The target is the Activator of Hsp90 ATPase homolog 1-like protein from Bacteroidota.

Target sequence: MADIKKKVIVDTDSEKTFRVFLQDLGNWWPKAYTWSQDQLVALKVNPIVNGFFTEIGPYGFQSDWGRITKIDDNSITFYWQIGPSRAPEPNPERASEVEISFNNENGYTKILLEHRNFSKHGTEGDTYEEMMASSEGWDYILATFVEYLLTKAP

Starting binder sequence: MEKEIEELFKALREFHKYAREYTRNVINEEKPEENGDEYEEILLKFKKKIEELLEKVKDENKDLYKIVWLQVEISYDQFLYYVKYIKK

The predicted pose of the binder on its target:
């Protein structure tokens, strides 16, 4: 079971890059990659240990994507609690783990994403990892963030 | 048709409210719910009502029907996990 490792370089400082990543999640995350699709109301992050990434959809729908296990000045680690069928995975013992760090590189930011422990999702873990590692997985998601970041004032 | 749509939205809000309330109480350990069977009965009644209302409006609101039903299934499946998790 391979880990996913992705790297992106942006010319925005690391503090702003990390802040925009979390605070504007609902503005940049691809709507097609949500349960709510075009009906998405918001994506919220409570940026503390045991806080959640939460999708807010129409007519009272709210579902958590994952729980934060670690957060500091430049990184966040959280359970990925969405199973291979794209249904919620409320049991954290069946969740994979995502770590994202925002590293200062002389005024630029090196974003490092690692998504690991896909075997926790069960027998479909390898196929799930392959999809998320593909050009339509994290690469696409991170590209939408980079495009969004370019629209933000310095 | 406006009446059926209004009833649908009200039923959806109640359904998601009850499902979320139970799930959050379990997660936060504020009041570990001992009445999961009662919540399940309420949710099944709303789920059936939502299904019936969706059938009446499906041709007029096909894209809405797909999203709304998927989200009912997601909320219900999450609820069922937490009911089983507490009882076991």
């Amino acid at each position: 079971m391979a880990d996913i490792k992705k790297k992106v370089i942006v010319d925005t400082d690391s503090e702003k890059t990390f802040r925009v990543f979390l605070q504007d999640l609902g503005n940049w995350w691809p709507k097609a990659y949500t349960w709510s699709q075009d009906q998405l109301v918001a994506l919220k992050v409570n940026p503390i240990v045991n806080g959640f990434f939460t999708e807010i959809g129409p007519y009272g729908f709210q579902s958590d994507w994952g729980r934060i296990t670690k957060i500091d000045d430049n990184s966040i680690t959280f359970y990925w609690q969405i199973g291979p069928s794209r249904a919620p995975e409320p049991n954290p013992e069946r969740a994979s783990e995502v770590e994202i760090s925002f590293n200062n590189e002389n005024g630029y930011t090196k974003i490092l994403l690692e998504h690991r422990n896909f075997s926790k999702h069960g027998t479909e873990g390898d196929t799930y990892e392959e999809m998320m590692a593909s050009s339509e997985g994290w690469d696409y998601i991170l590209a939408t963030f980079v495009e969004y970041l370019l629209t933000k004032a310095p | 048709m406006e009446k059926e749509i209004e009833e649908l939205f009200k039923a959806l809000r109640e359904f998601h409210k009850y499902a979320r309330e139970y799930t959050r109480n379990v997660i936060n350990e504020e009041k570990p719910e001992e009445n999961g069977d009662e919540y399940e009965e309420i949710l099944l009644k709303f789920k059936k009502k939502i299904e019936e209302l969706l059938e009446k409006v499906k041709d007029e609101n096909k894209d809405l029907y797909k999203i709304v039903w998927l989200q009912v299934e997601i909320s219900y499946d999450q609820f069922l996990y937490y009911v089983k998790y507490i009882k076991k």

All structures and binding effects here are model predictions, and experiments might show otherwise.

## Trial 1: H16->F

In helix 1 of the binder, H16 lies against target G60 and F61. The predicted effect of H16->F on affinity is detrimental, so the starting design stays. F16 adds target Y59 to these partners, while Y59 loses binder R13 and gains binder L64. This exchange does not clearly explain the decline.

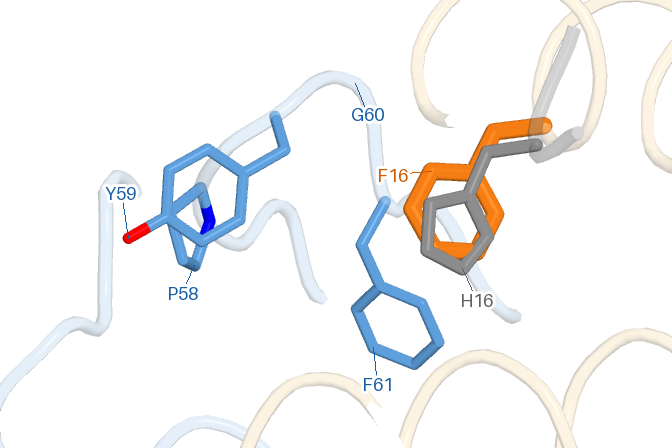
H16->F, with the old side chain gray, the new one orange, and target P58, Y59, G60 and F61 blue. In every panel, a dashed line is a polar contact in that particular model; the text goes by what most predictions agree on, which may be fewer bonds.

## Trial 2: Q78->K

Binder Q78, in helix 3, hydrogen-bonds to target S63 and touches P88. According to the model, Q78->K likely diminishes binding greatly, and it is discarded. The binder can no longer be placed reliably, perhaps because lysine brings a charge to a site suited to a neutral amide.

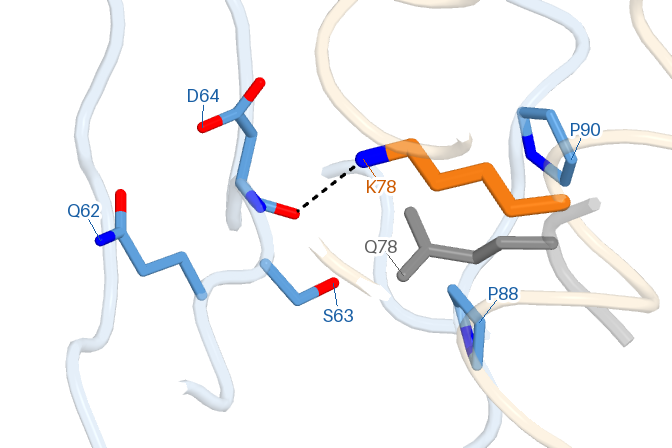
Q78->K beside target S63, D64 and P88.

## Trial 3: R20->N/I27->Q/Q71->L

In helix 1, R20 touches target Q62 and forms a salt bridge with D64, while I27 meets target F52. In helix 3, Q71 hydrogen-bonds to target S36 and rests against P58 and F61. Of the starting design and this variant, the better predicted binder is by far the variant, which is carried forward.

N20 hydrogen-bonds to the target's G60 backbone, Q27 bonds to target D64, and L71 contacts target W35, P58 and F61. Binder H16 and R24 also gain hydrogen bonds. Leucine plausibly suits its nonpolar surroundings, but no substitution can be credited alone.

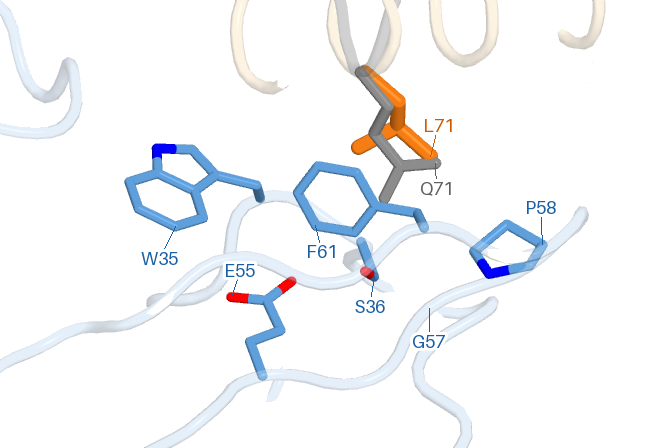
Q71->L among target W35, S36, P58 and F61.

## Trial 4: I74->V

Binder I74, in helix 3, sits against target W35, F61 and P88. I74->V appears to improve predicted binding and is kept. Valine retains these partners, while binder L70 reaches target W35 and binder D77 reaches target P88. The smaller side chain may let the helix settle closer.

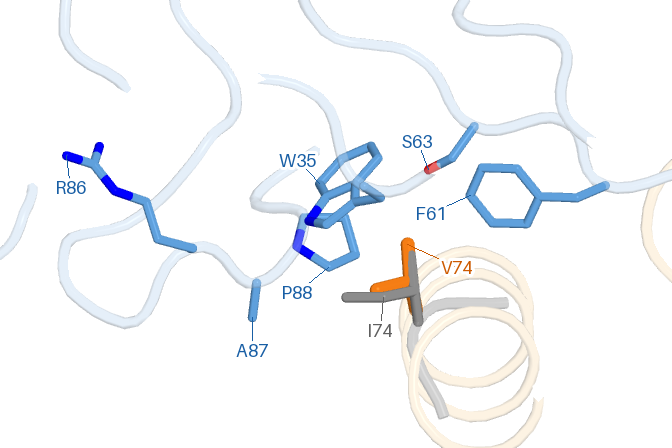
I74->V among target W35, F61 and P88.

## Trial 5: L64->Q

Binder L64, in helix 3, only grazes target Y59. No effect on affinity is expected from L64->Q, and leucine stays. Glutamine brushes target Q39 and Y59, and binder H16 loses its bonds to the target backbone. Position 64 is probably too peripheral to matter much.

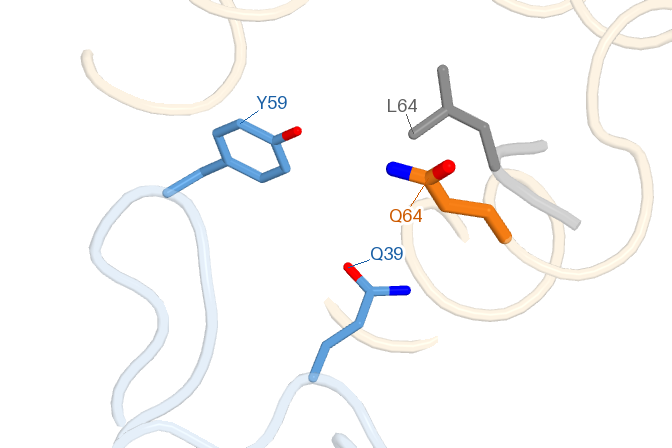
L64->Q near target Q39 and Y59.

## Trial 6: L12->I/Y81->F

L12 in helix 1 contacts target Y59, and Y81 in helix 3 contacts target P90 and N91. The model suggests that this pair likely leaves binding unchanged, and it is not adopted. I12 still meets target Y59, and F81 keeps target P90 but loses N91. These conservative substitutions seem to preserve the main nonpolar contacts.

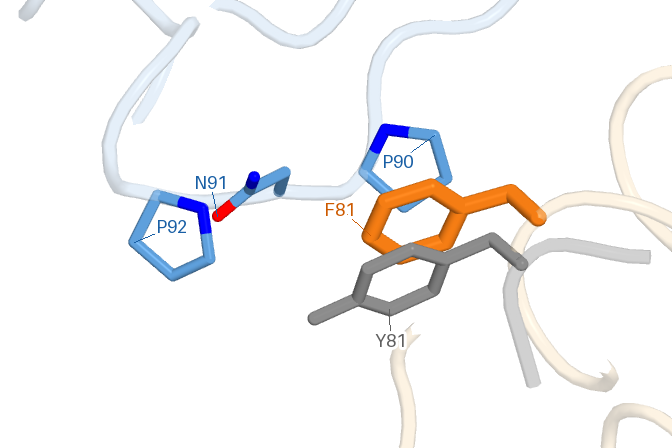
Y81->F beside target P90, N91 and P92.

## Trial 7: I67->L/S75->F/Y81->H

Along helix 3, I67 touches target S36, S75 touches target F61, and Y81 touches target P90 and N91. Between the best design so far and this variant, the former is predicted to bind far better and stays. The binder shifts: L67 meets target W35, F75 meets target P88 and P90, and H81 finds no stable partner. Bulk at position 75 may force the move, although its effect is not isolated.

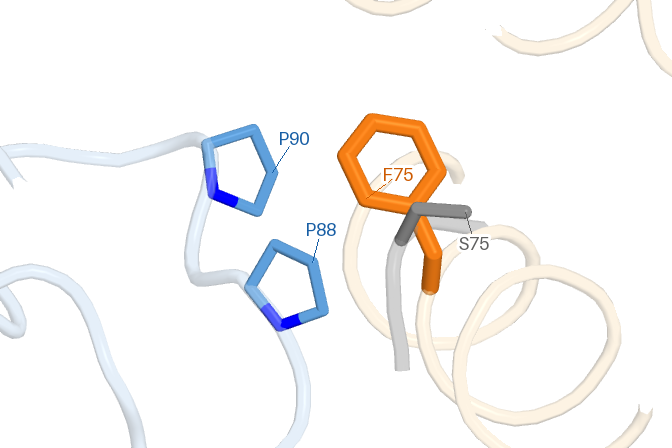
S75->F near target P88 and P90, with the old binder laid onto the new pose.

## Trial 8: L12->A/Q78->L

Binder L12 leans on target Y59, while Q78 hydrogen-bonds to target S63 and the D64 backbone. L12->A/Q78->L appears to impair modelled binding severely and is dropped. No dependable binding geometry emerges. Loss of the Q78 amide would fit trial 2, but shortening L12 may also contribute.

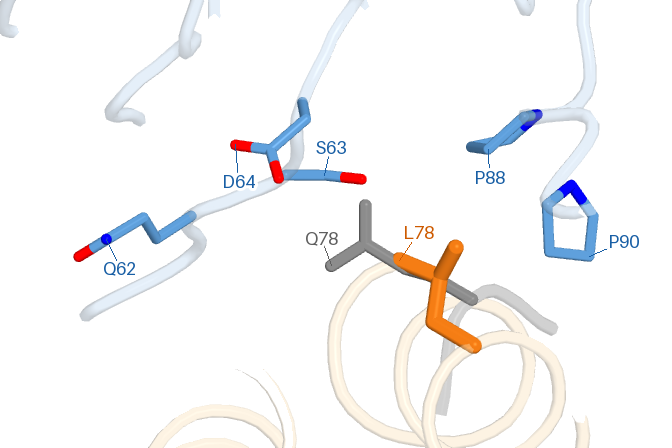
Q78->L beside target S63, D64 and P88.

## Trial 9: R24->H/V74->D/Y81->L

R24 in helix 1 hydrogen-bonds to target Q62 and pairs with D64. Binder V74 contacts target W35, F61 and P88, and binder Y81 contacts target P90 and N91. The computed effect on affinity is strongly detrimental, and none of the substitutions is kept. The binder's placement becomes uncertain. Burying aspartate among nonpolar rings is a likely cause, possibly compounded by the other substitutions.

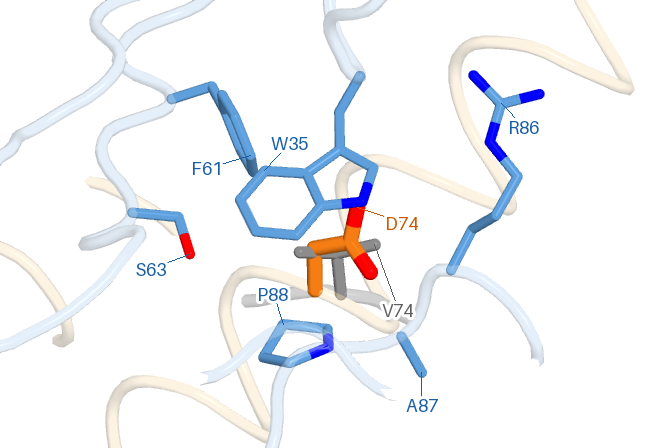
V74->D among target W35, F61 and P88.

## Trial 10: R13->W/I67->D

R13 in helix 1 lies along target Y59, and binder I67 touches target S36. From what the model says, R13->W/I67->D likely has no effect on binding, so it is set aside. W13 contacts target Y59 and G60, and D67 meets target Q39. Both positions seem tolerant, unless opposing effects cancel.

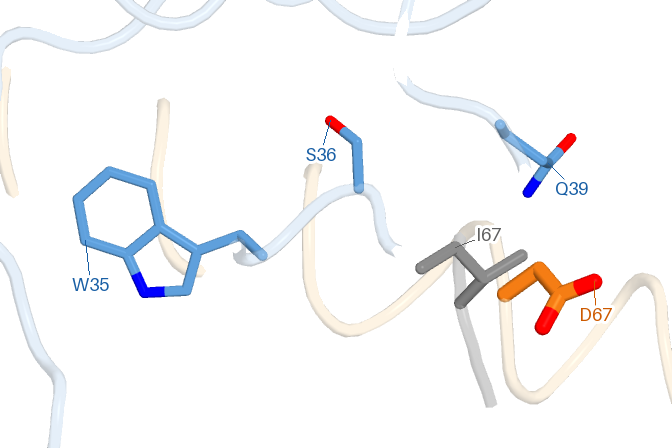
I67->D near target W35, S36 and Q39.

## Trial 11: F9->K/H16->F

In helix 1, F9 touches target Y59, while H16 contacts target G60 and F61 and hydrogen-bonds to the Y59 and F61 backbone. Of the best design so far and this variant, the better predicted binder is the variant, and both substitutions are carried forward.

K9 still meets target Y59, and F16 covers target Y59, G60 and F61 without those hydrogen bonds. Because H16->F alone is unfavorable in trial 1, the gain may come from K9 or from the remodelled interface accommodating phenylalanine better.

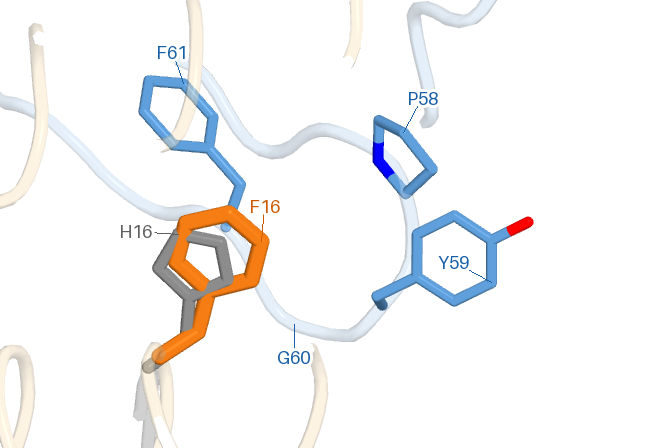
H16->F against target Y59, G60 and F61.

## Trial 12: L12->F/R13->V/Y82->W

Binder L12 and R13 both contact target Y59, and Y82 in helix 3 contacts target P90. The combination appears to impair predicted binding and is rejected. Each new residue keeps its partner, but binder Q78 loses its bond to the target backbone and binder D77 leaves target P88. Whether these losses cause the decline is unclear.

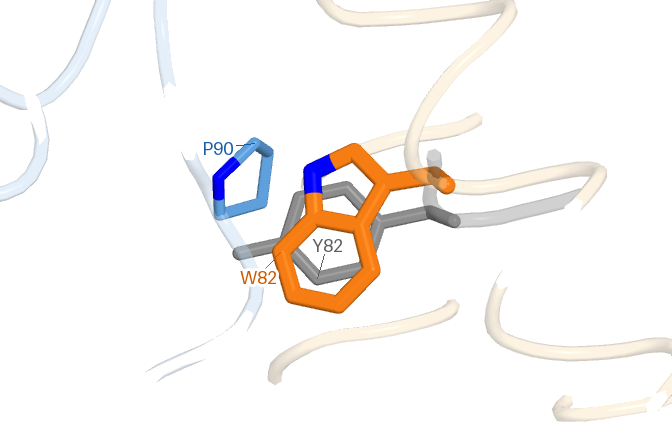
Y82->W beside target P90.

## Trial 13: D63->K/I67->L/V68->A

In helix 3, D63 has no persistent partner, I67 contacts target S36, Q37 and Q39, and V68 skims target Y59. No change in affinity is expected, and the variant is not retained. K63 forms a salt bridge with target D38, L67 keeps target S36 and Q39, and A68 falls out of contact. The bridge may be too exposed to add much.

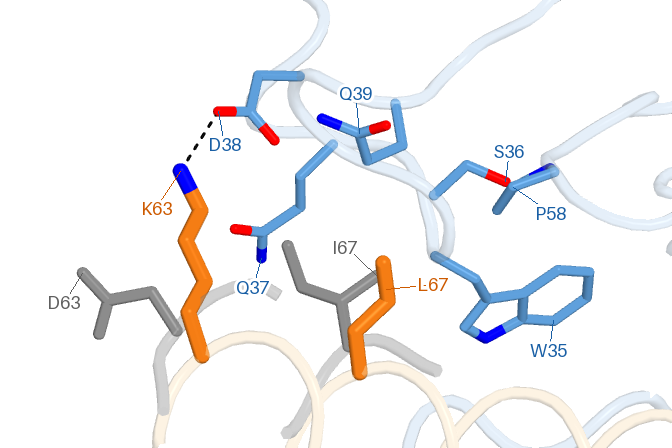
I67->L and D63->K near target S36, Q37, D38 and Q39.

## Trial 14: Y82->L

Binder Y82 rests on target P90. The model indicates that Y82->L likely makes no difference to binding, and tyrosine stays. Leucine also meets P90, so an aromatic ring seems unnecessary. Binder D77 and Q78 lose the same contacts as in trial 12, suggesting that those losses alone do not explain that result.

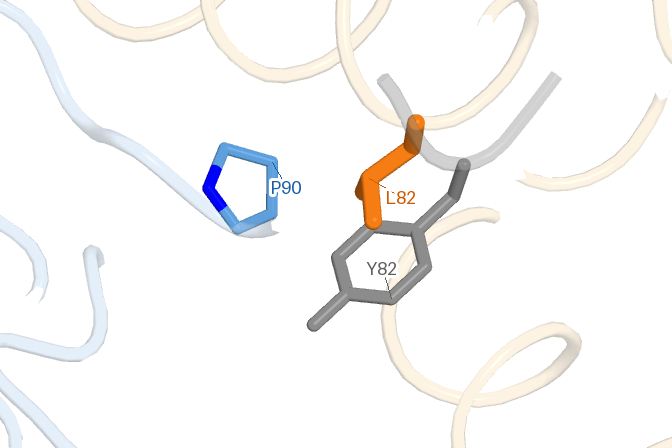
Y82->L beside target P90.

## Trial 15: R24->Y/V74->I

Binder R24 bonds to target Q62 and D64, and binder V74 sits against target W35, F61 and P88. Compared with this variant, the best design so far is the better predicted binder and is retained. Y24 makes no lasting contact, while I74 keeps valine's partners. Both the lost salt bridge and the reversal of trial 4 plausibly contribute.

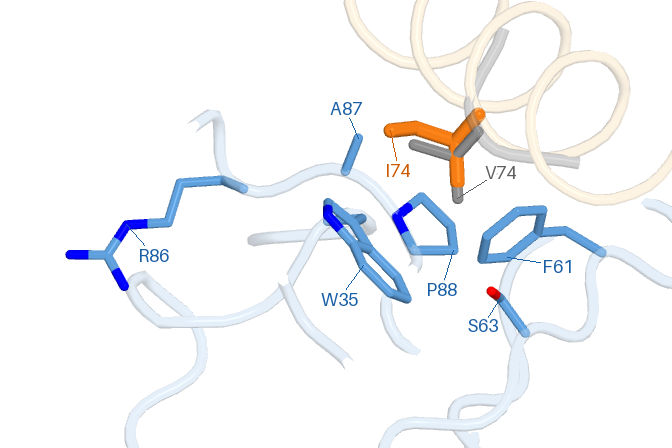
V74->I among target W35, F61 and P88.

## The final design and the target's preferences

The best design overall comes from trial 11. It carries F9->K/H16->F/R20->N/I27->Q/Q71->L/I74->V and is predicted to bind far better than the start, with a confidently modelled interface.

Final binder sequence: MEKEIEELKKALREFFKYANEYTRNVQNEEKPEENGDEYEEILLKFKKKIEELLEKVKDENKDLYKIVWLLVEVSYDQFLYYVKYIKK

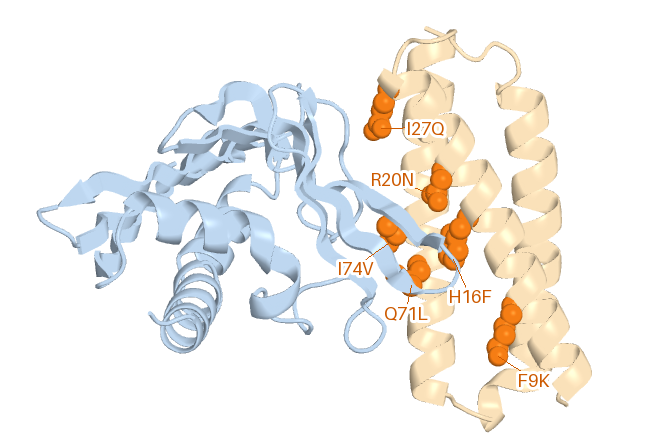
The final complex, with the target pale blue, the binder pale orange and the substituted side chains as orange spheres.

In helix 3, the predictions favor compact nonpolar residues, L71 and V74, against the target patch formed by W35, P58, F61 and P88, together with glutamine at 78 to hydrogen-bond to target S63. In helix 1, they favor polar N20, R24 and Q27 facing target G60, Q62 and D64, although these are never varied singly. Binder F16 is favored over target Y59 to F61 in the later design, where it accompanies K9.

Binder positions 63, 64, 67 and 68 seem more permissive, and tyrosine or leucine serves at 82. The predictions argue against replacing Q78 and, on the less direct evidence of combined substitutions, against charge at 74, bulk at 75 and loss of R24.